Nanobody mutations against a cold shock domain protein, one variant at a time

The target is a cold shock domain-containing protein from Alphaproteobacteria, and the sequence used may be one domain of it: MRQGKVKWYNGKKCFGFITPDTPNENGNTDDVFVHSSSLKAAGIRFLNENDIVEFEEEVRNDKLSATTITLIQRDEESARRFQERRAERRRAIEDRKQREEKSTRRGFAFWKK
The binder is a nanobody, numbered sequentially along its chain, and it began as: QVQLAESGGGLVQPGGSLRLSCSASGGSSSIYYTGWYRQAPGKQRELVASIIVYVFEITNYADSVKGRFTISRDNVEKRVYLEMNNLKPEDTAVYYCNADTPKGSYWGQGTQVTVSS

Structure prediction before any mutation:
Amino acid sequence: MRQGKVKWYNGKKCFGFITPDTPNENGNTDDVFVHSSSLKAAGIRFLNENDIVEFEEEVRNDKLSATTITLIQRDEESARRFQERRAERRRAIEDRKQREEKSTRRGFAFWKK
Amino acid sequence: QVQLAESGGGLVQPGGSLRLSCSASGGSSSIYYTGWYRQAPGKQRELVASIIVYVFEITNYADSVKGRFTISRDNVEKRVYLEMNNLKPEDTAVYYCNADTPKGSYWGQGTQVTVSS
Repeated sequence: MRQGKVKWYNGKKCFGFITPDTPNENGNTDDVFVHSSSLKAAGIRFLNENDIVEFEEEVRNDKLSATTITLIQRDEESARRFQERRAERRRAIEDRKQREEKSTRRGFAFWKK
Repeated sequence: QVQLAESGGGLVQPGGSLRLSCSASGGSSSIYYTGWYRQAPGKQRELVASIIVYVFEITNYADSVKGRFTISRDNVEKRVYLEMNNLKPEDTAVYYCNADTPKGSYWGQGTQVTVSS
């Protein structure tokens, strides 16, 4: 198993990449592909940039792919930024809800993002 | 610098079929993700189907289209298809192709699909 840092992960697209800390047995330093199926198997819901992970890998189509992955440590800065953005979104949603609940008018058009 | 072009949209009756095509030109970048998205008037753009081709081929579908739509890729022509069967009025939307490469994410101009009697 090798350790690495999450380069990025896009939860909507269900994949991302890990930058290994060290070369593998063959001296390969390439980024390692990770798919949400490996995360789900490990009980991991998401990854943030710079999270520290441990992984096993395979070579497929001359590229490295994670097969087993373990979350070792969340990056504190990335986790704080993530929680701050979530809190801001929740407050905005709650403020909109409260404003709407206090209104006596009906007939709002609803949009979804 | 990748340029995407969608084709295959049009007007079809409920229960009908269409095949959308997304072709890529320009640059030498390798596309490793292609997604079909759709946007109906007044709604947000939503993922319909996607295909990842990097270490292996992975397809994903929105629940609303599973069993009716099929995404596929032609490696030789660098084309991605969306076969749409048993179309319903709620499938009416502008359909967009999205592709990711190491250099960036690119979008097509969209193709209109209208399902109406």
Every structure and every effect on binding described here was computed by a structure prediction model, and none was measured in a laboratory.

The first variant carried three mutations: leucine in place of Tyr54, phenylalanine in place of Ile58 (both in the second binding loop, CDR2) and leucine in place of Asp100 in CDR3. The model had not settled on a placement for the parent, so the old residues had no dependable contacts. Predicted binding was weaker, and the parent stayed as it was. The variant had no dependable placement either, so the contacts cannot explain the result or say which mutation mattered.

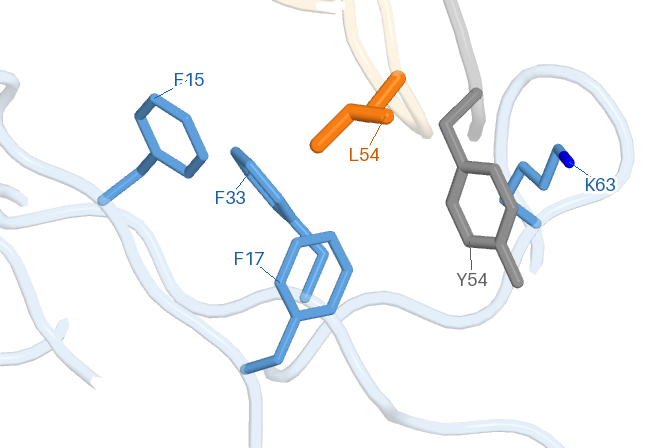
Leucine in place of Tyr54, with the old side chain in gray, the new one in orange and the target's Phe15, Phe17, Phe33 and Lys63 in blue. These views use one predicted model apiece and draw its polar contacts as dashes; only those that persist from model to model count as bonds in the text.

The next variant put glycine in place of Tyr32 in CDR1, proline in place of Ile52 and phenylalanine in place of Tyr54, both in CDR2. The parent was still the starting design, with no reliable contacts to compare. The predicted effect was negative, and none of the three was kept. The model again found no placement it could trust. Glycine does remove a whole aromatic side chain, but nothing here separates its effect from the other two.

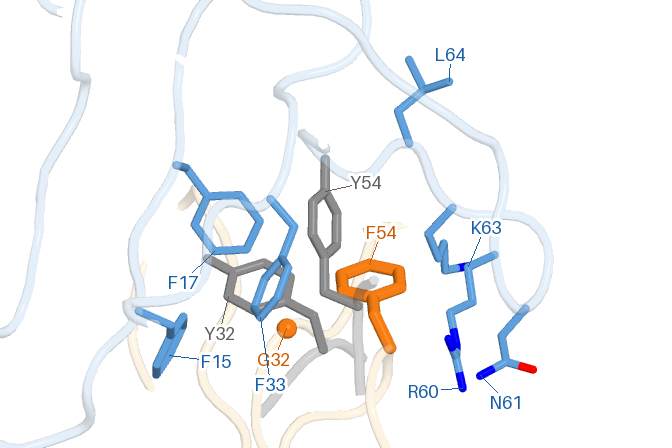
Phenylalanine in place of Tyr54 and glycine in place of Tyr32, with the old binder laid onto the new pose, near the target's Phe15, Phe17, Phe33, Arg60, Asn61, Lys63 and Leu64.

A single mutation followed: aspartate in place of Phe56, in CDR2. Phe56 had no dependable contact in the parent. Predicted binding was stronger, and Asp56 was carried forward into a new parent. The model now settled on a pose in which Asp56 lay against the target's Arg60 and formed a salt bridge with it. The likely reason is charge: a negative side chain suits a positive arginine in a way that a greasy ring does not.

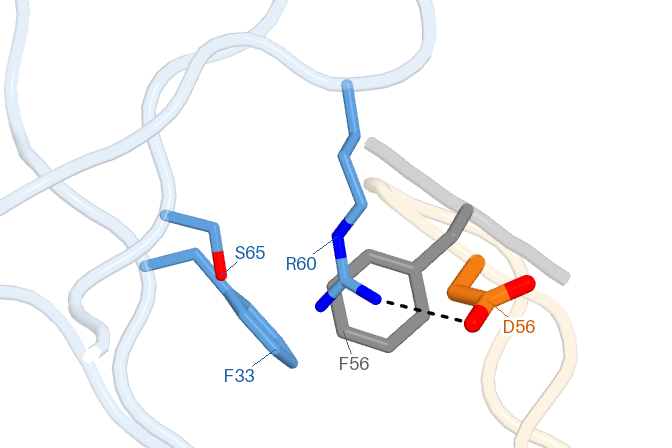
Aspartate in place of Phe56, with the target's Phe33, Arg60 and Ser65.

Leucine then took the place of Tyr33 in CDR1. In the parent, Tyr33 rested on the target's Lys13 and Phe15. Predicted binding was weaker, so tyrosine stayed. Leucine still touched both target residues, although Val55 of the binder lost its contact with the target's Ser65. Leucine is greasy but has no aromatic ring, and that ring was probably part of what Tyr33 offered to Phe15 and Lys13.

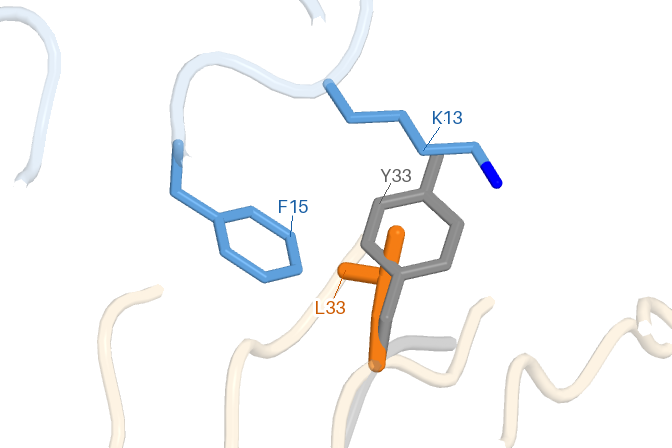
Leucine in place of Tyr33, with the target's Lys13 and Phe15.

Three mutations came next: valine in place of Ile52, aspartate in place of Val55, and asparagine in place of Ser105 in CDR3. Ile52 had been packed against the target's Phe15 and Phe33, and Val55 against Phe33, Lys63 and Ser65, while Ser105 only grazed Lys13. The predicted effect was strongly negative, and the parent was unchanged. The model no longer held a dependable pose. A charged aspartate probably suits the neighborhood of Phe33 less well than valine, but the three mutations were not separated.

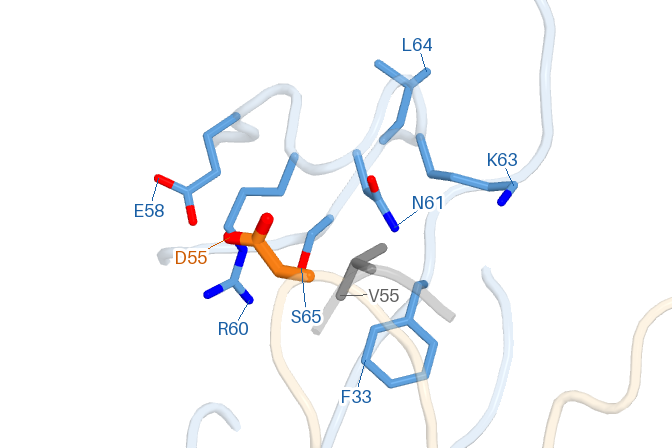
Aspartate in place of Val55, with the variant laid onto the parent's pose, near the target's Phe33, Glu58, Arg60, Asn61, Lys63, Leu64 and Ser65.

Another triple variant had arginine in place of Tyr33, phenylalanine in place of Ile58 and arginine in place of Asp100. Tyr33 touched the target's Lys13 and Phe15, Ile58 touched Phe33 and His35, and Asp100 made a salt bridge with Lys13. Predicted binding was weaker, and all three were dropped. The binder moved to a different part of the target: both arginines formed salt bridges with Glu76, and Phe58 lay on Leu71, Ile72, Gln73 and Arg74. Arg100 would have faced Lys13 with a matching positive charge, which may have helped to drive the move.

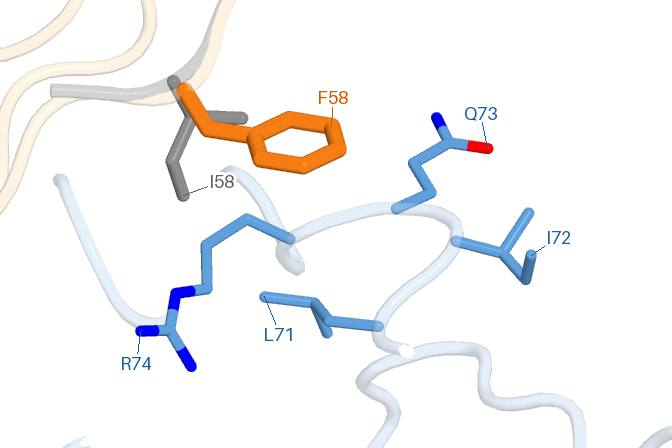
Phenylalanine in place of Ile58, with the old binder laid onto the new pose, near the target's Leu71, Ile72, Gln73 and Arg74.

Next, aspartate stood in place of Ser105, near the end of CDR3. The serine made only a slight contact with the target's Lys13. Predicted binding was essentially unchanged, and the parent kept its serine. Asp105 made the same slight contact. A negative charge near a lysine might have been expected to help, but no salt bridge appeared, perhaps because the residue sits at the edge of the interface.

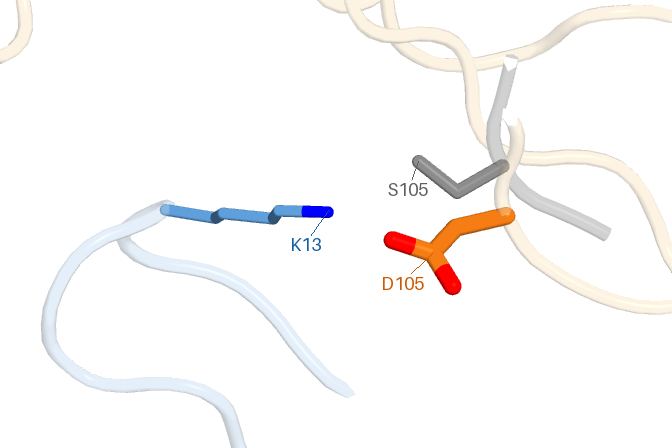
Aspartate in place of Ser105, with the target's Lys13.

The following variant combined arginine in place of Tyr33, isoleucine in place of Val55 and aspartate in place of Ile58. The old residues were all in contact: Tyr33 with the target's Lys13 and Phe15, Val55 with Phe33, Lys63 and Ser65, and Ile58 with Phe33 and His35. Predicted binding was much weaker, and nothing was carried forward. The pose was no longer reliable. Arg33 would bring positive charge close to Lys13, a plausible problem, though the other two mutations may share the blame.

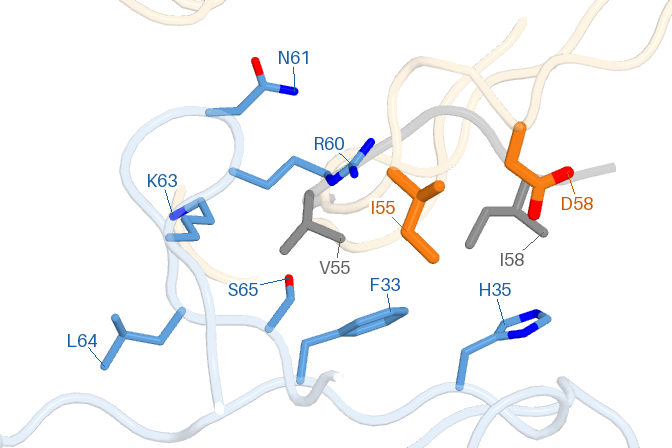
Isoleucine in place of Val55 and aspartate in place of Ile58, with the target's Phe33, His35, Arg60, Asn61, Lys63, Leu64 and Ser65.

Then came histidine in place of Tyr32, threonine in place of Tyr54 and glutamine in place of Ile58. In the parent, Tyr32 touched the target's Phe15, Tyr54 lay across Phe17, Phe33 and Lys63, and Ile58 sat on Phe33 and His35. The predicted effect was strongly positive, and all three joined Asp56 in a new parent. The binder shifted. His32 now reached Phe17, Phe33 and Lys63, Thr54 kept Phe33 and Lys63, and Gln58 made only slight contact with His35. The backbones of Ser29 and Val53 gained hydrogen bonds to Lys63 and Asn61, and Val53 also packed on Asn61, while Ile52 lost Phe15 and Val55 lost Ser65. Less bulk at position 54 may have allowed the shift, but this variant alone cannot divide the credit.

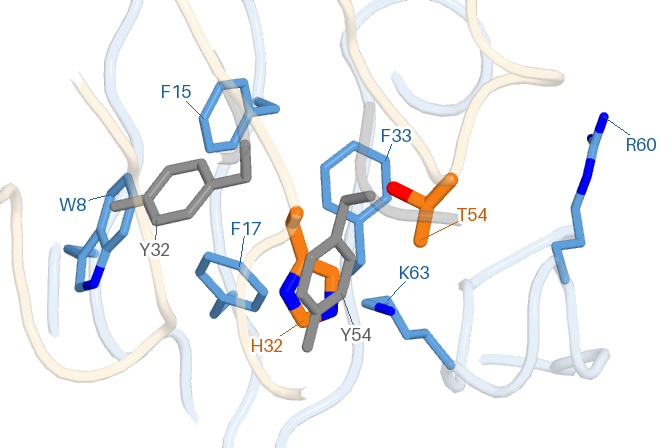
Threonine in place of Tyr54 and histidine in place of Tyr32, with the target's Trp8, Phe15, Phe17, Phe33, Arg60 and Lys63.

On this parent, asparagine replaced Asp100 in CDR3. The aspartate packed on the target's Lys13 and Phe15 and held a salt bridge with Lys13. Predicted binding was weaker, and aspartate stayed. Asn100 packed on Trp8 and Phe15 and made a hydrogen bond to Lys13. Asparagine is close to aspartate in size but carries no charge, so the lost salt bridge is the likely cost.

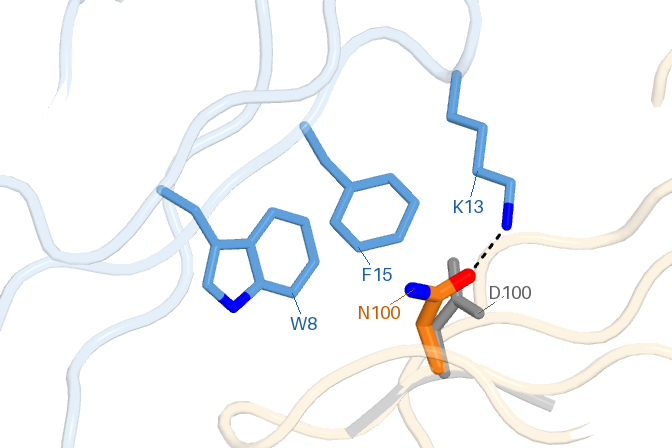
Asparagine in place of Asp100, with the target's Trp8, Lys13 and Phe15.

The next variant restored tyrosine in place of Thr54, and set asparagine in place of Pro102 and glycine in place of Lys103, both in CDR3. Thr54 packed on the target's Phe33 and Lys63. Pro102 packed on Phe17 and Asp31, with a backbone hydrogen bond to Trp8, and Lys103 just grazed Lys7. The predicted effect was strongly negative, so the parent stood. Tyr54 covered Phe17, Phe33 and Lys63, and Ile52 and Val55 gained contacts with Phe15 and Arg60. However, Asn102 kept only faint contacts, Gly103 had no steady one, Ser29 lost its hydrogen bond, and His32 came away from Phe33 and Lys63. The weakened hold around position 102 may have contributed, but the mutations came together.

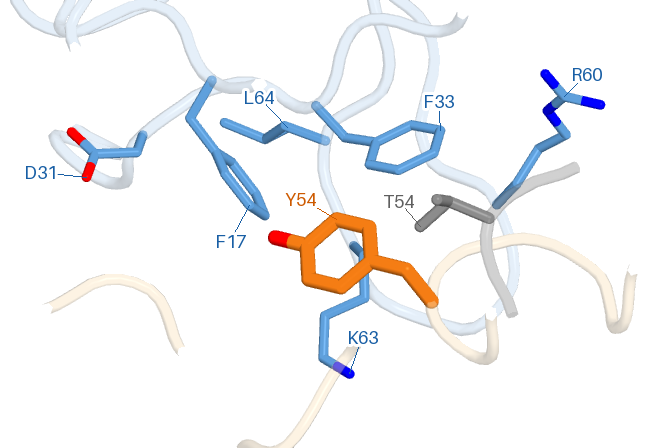
Tyrosine in place of Thr54, with the target's Phe17, Asp31, Phe33, Arg60, Lys63 and Leu64.

Tyrosine in place of Thr54 was then tried alone, against the same threonine contacts with the target's Phe33 and Lys63. Predicted binding was much weaker, and threonine remained. Tyr54 packed on Phe33 and His35, but the binder shifted: Val53 lost its backbone hydrogen bond to Asn61, and Val55 lost Phe33 and His35. The larger tyrosine probably crowded its neighbors out of place.

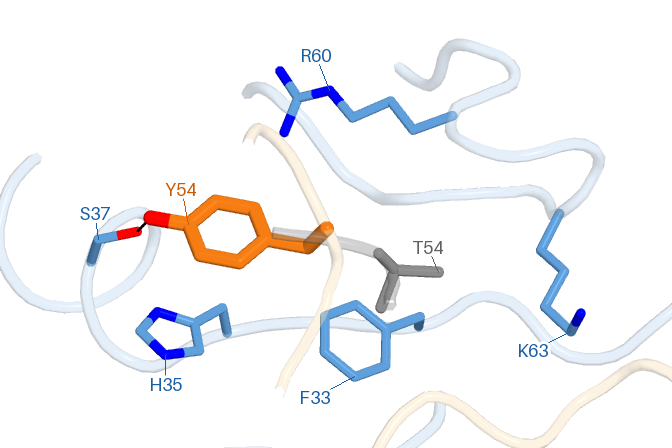
Tyrosine in place of Thr54 as a single mutation, with the target's Phe33, His35, Ser37, Arg60 and Lys63.

Aspartate in place of Ser105 was also tried on this parent, where the serine again only grazed the target's Lys13. The predicted effect was strongly negative, and serine stayed. The contact with Lys13 looked the same as before, so the contacts do not explain the drop, or why the same mutation had been neutral in the earlier parent.

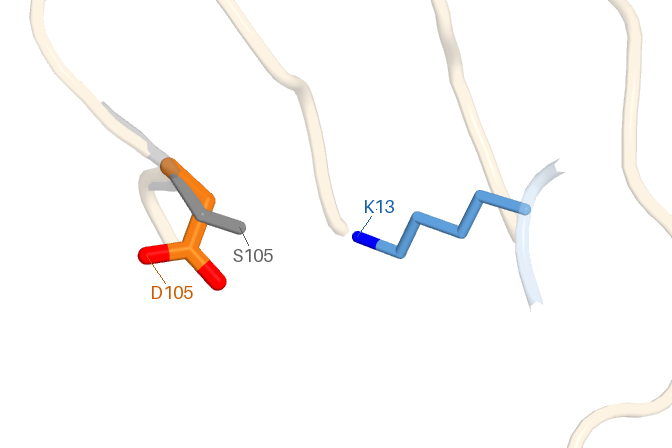
Aspartate in place of Ser105 in the parent carrying His32, Thr54 and Gln58, with the target's Lys13.

Another variant joined tyrosine in place of Thr54, glycine in place of Val55 and asparagine in place of Asp100. Thr54 touched the target's Phe33 and Lys63, Val55 packed on Phe33 and His35, and Asp100 held its salt bridge with Lys13. Predicted binding was much weaker, and the parent was kept. No dependable pose remained. Tyr54 and Asn100 had each been unfavorable alone, so the added cost of removing valine's greasy side chain cannot be read from this result.

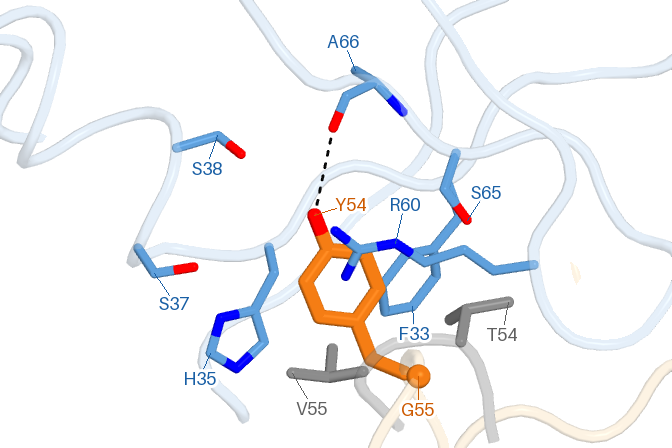
Tyrosine in place of Thr54 and glycine in place of Val55, with the target's Phe33, His35, Ser37, Ser38, Arg60, Ser65 and Ala66.

Lysine in place of His32, glutamate in place of Asp56 and serine in place of Pro102 made up the next variant. His32 packed on the target's Phe17, Phe33 and Lys63, Asp56 by now made only slight contact with Arg60, and Pro102 had its contacts with Trp8, Phe17 and Asp31. The predicted effect was strongly negative, and none was adopted. The model lost its reliable pose. Lys32 would place a positive charge near Lys63, a likely source of repulsion, but the three effects remain tangled.

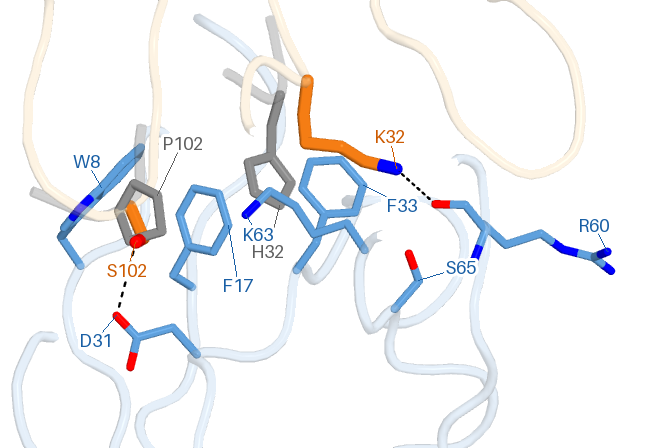
Serine in place of Pro102 and lysine in place of His32, with the target's Trp8, Phe17, Asp31, Phe33, Arg60, Lys63 and Ser65.

Asparagine in place of Pro102 was then tested alone. The proline packed on the target's Phe17 and Asp31 and made a backbone hydrogen bond to Trp8. Predicted binding was weaker, and proline stayed. Asn102 kept all of those contacts and even added a hydrogen bond to Asp31, so the contacts do not account for the loss. One possibility is that a more polar side chain suits Phe17 less well.

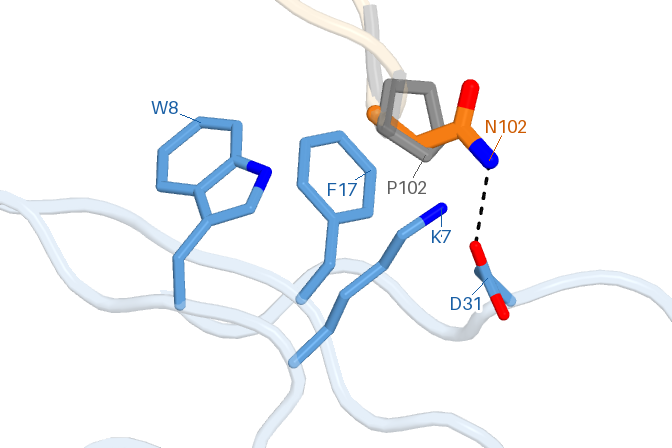
Asparagine in place of Pro102, with the target's Lys7, Trp8, Phe17 and Asp31.

Glutamate in place of Asp100 kept the negative charge but lengthened the side chain. The aspartate packed on the target's Lys13 and Phe15 and formed a salt bridge with Lys13. Predicted binding was much weaker, and aspartate was retained. Glu100 showed the same contacts, salt bridge included, so the listed contacts offer no explanation. The extra length may simply fit poorly.

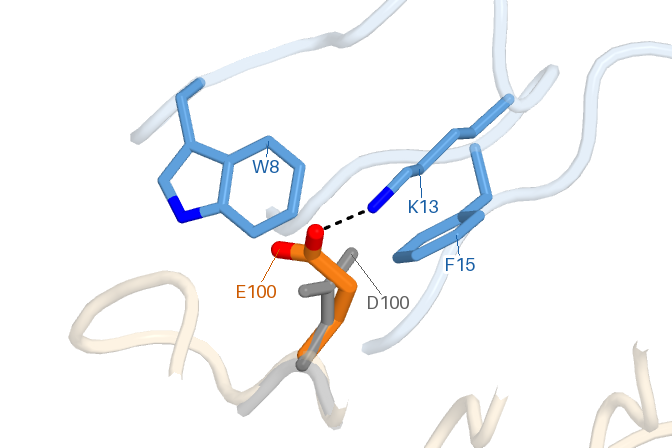
Glutamate in place of Asp100, with the target's Trp8, Lys13 and Phe15.

Isoleucine then stood in place of Thr54, which packed on the target's Phe33 and Lys63. Predicted binding was about the same, and the parent kept threonine. Ile54 held both contacts and added Arg60. Isoleucine is greasier than threonine but much less bulky than tyrosine, which suggests that size matters more than polarity here.

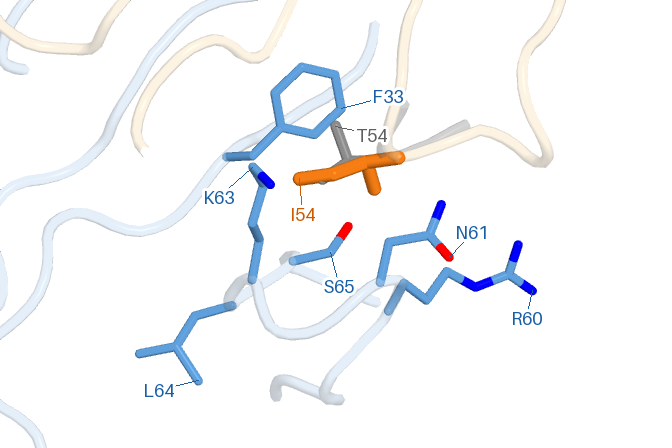
Isoleucine in place of Thr54, with the target's Phe33, Arg60, Asn61, Lys63, Leu64 and Ser65.

Valine in place of Ile31, in CDR1, was a small trim to a residue that only brushed the target's Lys63. The predicted effect was strongly negative, and isoleucine stayed. Val31 brushed Lys63 just as lightly, but nearby Ser29 lost its backbone hydrogen bond to Lys63, and Val53 lost its packing on Asn61. The smaller side chain may support the neighboring loops less well.

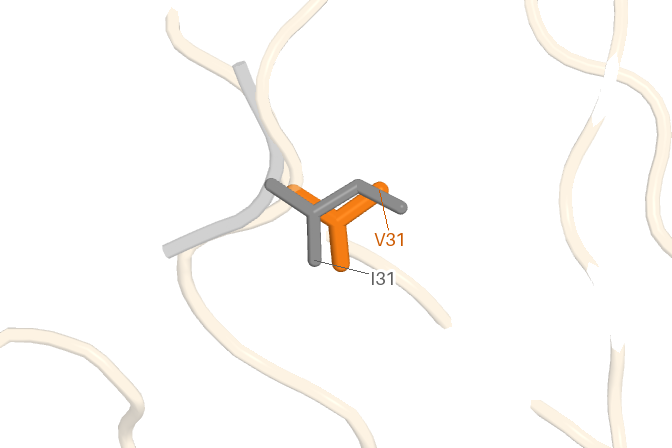
Valine in place of Ile31, where no target residue is close enough to be drawn.

The best design overall was therefore the parent carrying His32, Thr54, Asp56 and Gln58, with predicted binding much stronger than at the start and a pose held with moderate confidence: QVQLAESGGGLVQPGGSLRLSCSASGGSSSIHYTGWYRQAPGKQRELVASIIVTVDEQTNYADSVKGRFTISRDNVEKRVYLEMNNLKPEDTAVYYCNADTPKGSYWGQGTQVTVSS

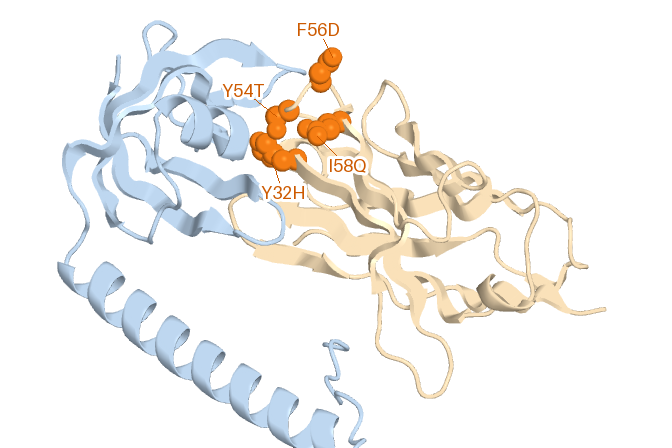
The whole final complex, with the target in pale blue, the binder in pale orange and the side chains that differ from the start shown as orange spheres.

What do the predictions favor against this target? The surface offers aromatic residues (Trp8, Phe15, Phe17, Phe33) edged with positive charge (Lys13, Arg60, Lys63), and it seems to want a close, mostly greasy fit with a few well-placed polar or charged groups.

The clearest demand is at position 100, opposite Lys13. Aspartate was favored over both asparagine and glutamate, so negative charge and short length both appear to matter. Position 102 favored proline over asparagine, even though asparagine kept the contacts. At position 33, an aromatic tyrosine was favored over leucine; arginine appeared only in unfavorable combinations.

Position 54, facing Phe33 and Lys63, favored a modest side chain. Threonine and isoleucine were about equal, while tyrosine cost a great deal in the final setting. Isoleucine at position 31 was worth keeping despite its faint contact, a reminder that a residue can matter through its neighbors.

Other lessons are less certain. Aspartate in place of Phe56 helped on its own in the starting design, but its contact with Arg60 was only slight after the later shift. Histidine at 32 and glutamine at 58 arrived together with Thr54, so their separate worth is unknown. Ile52 and Val55 pack on Phe33, and Val55 also on His35, but their replacements were tested only in groups. The hydrogen bonds from Asn98 to Lys13 and from the backbones of Ser29 and Val53 to Lys63 and Asn61 belong to the final pose, though none of these three residues was itself mutated.

The predictions advise against bulk at position 54, against losing the charge or adding length at position 100, and against added negative charge at position 105 in the final design. Positive charge near Lys13 or Lys63 is also a reasonable thing to avoid, although it was only ever tried alongside other mutations.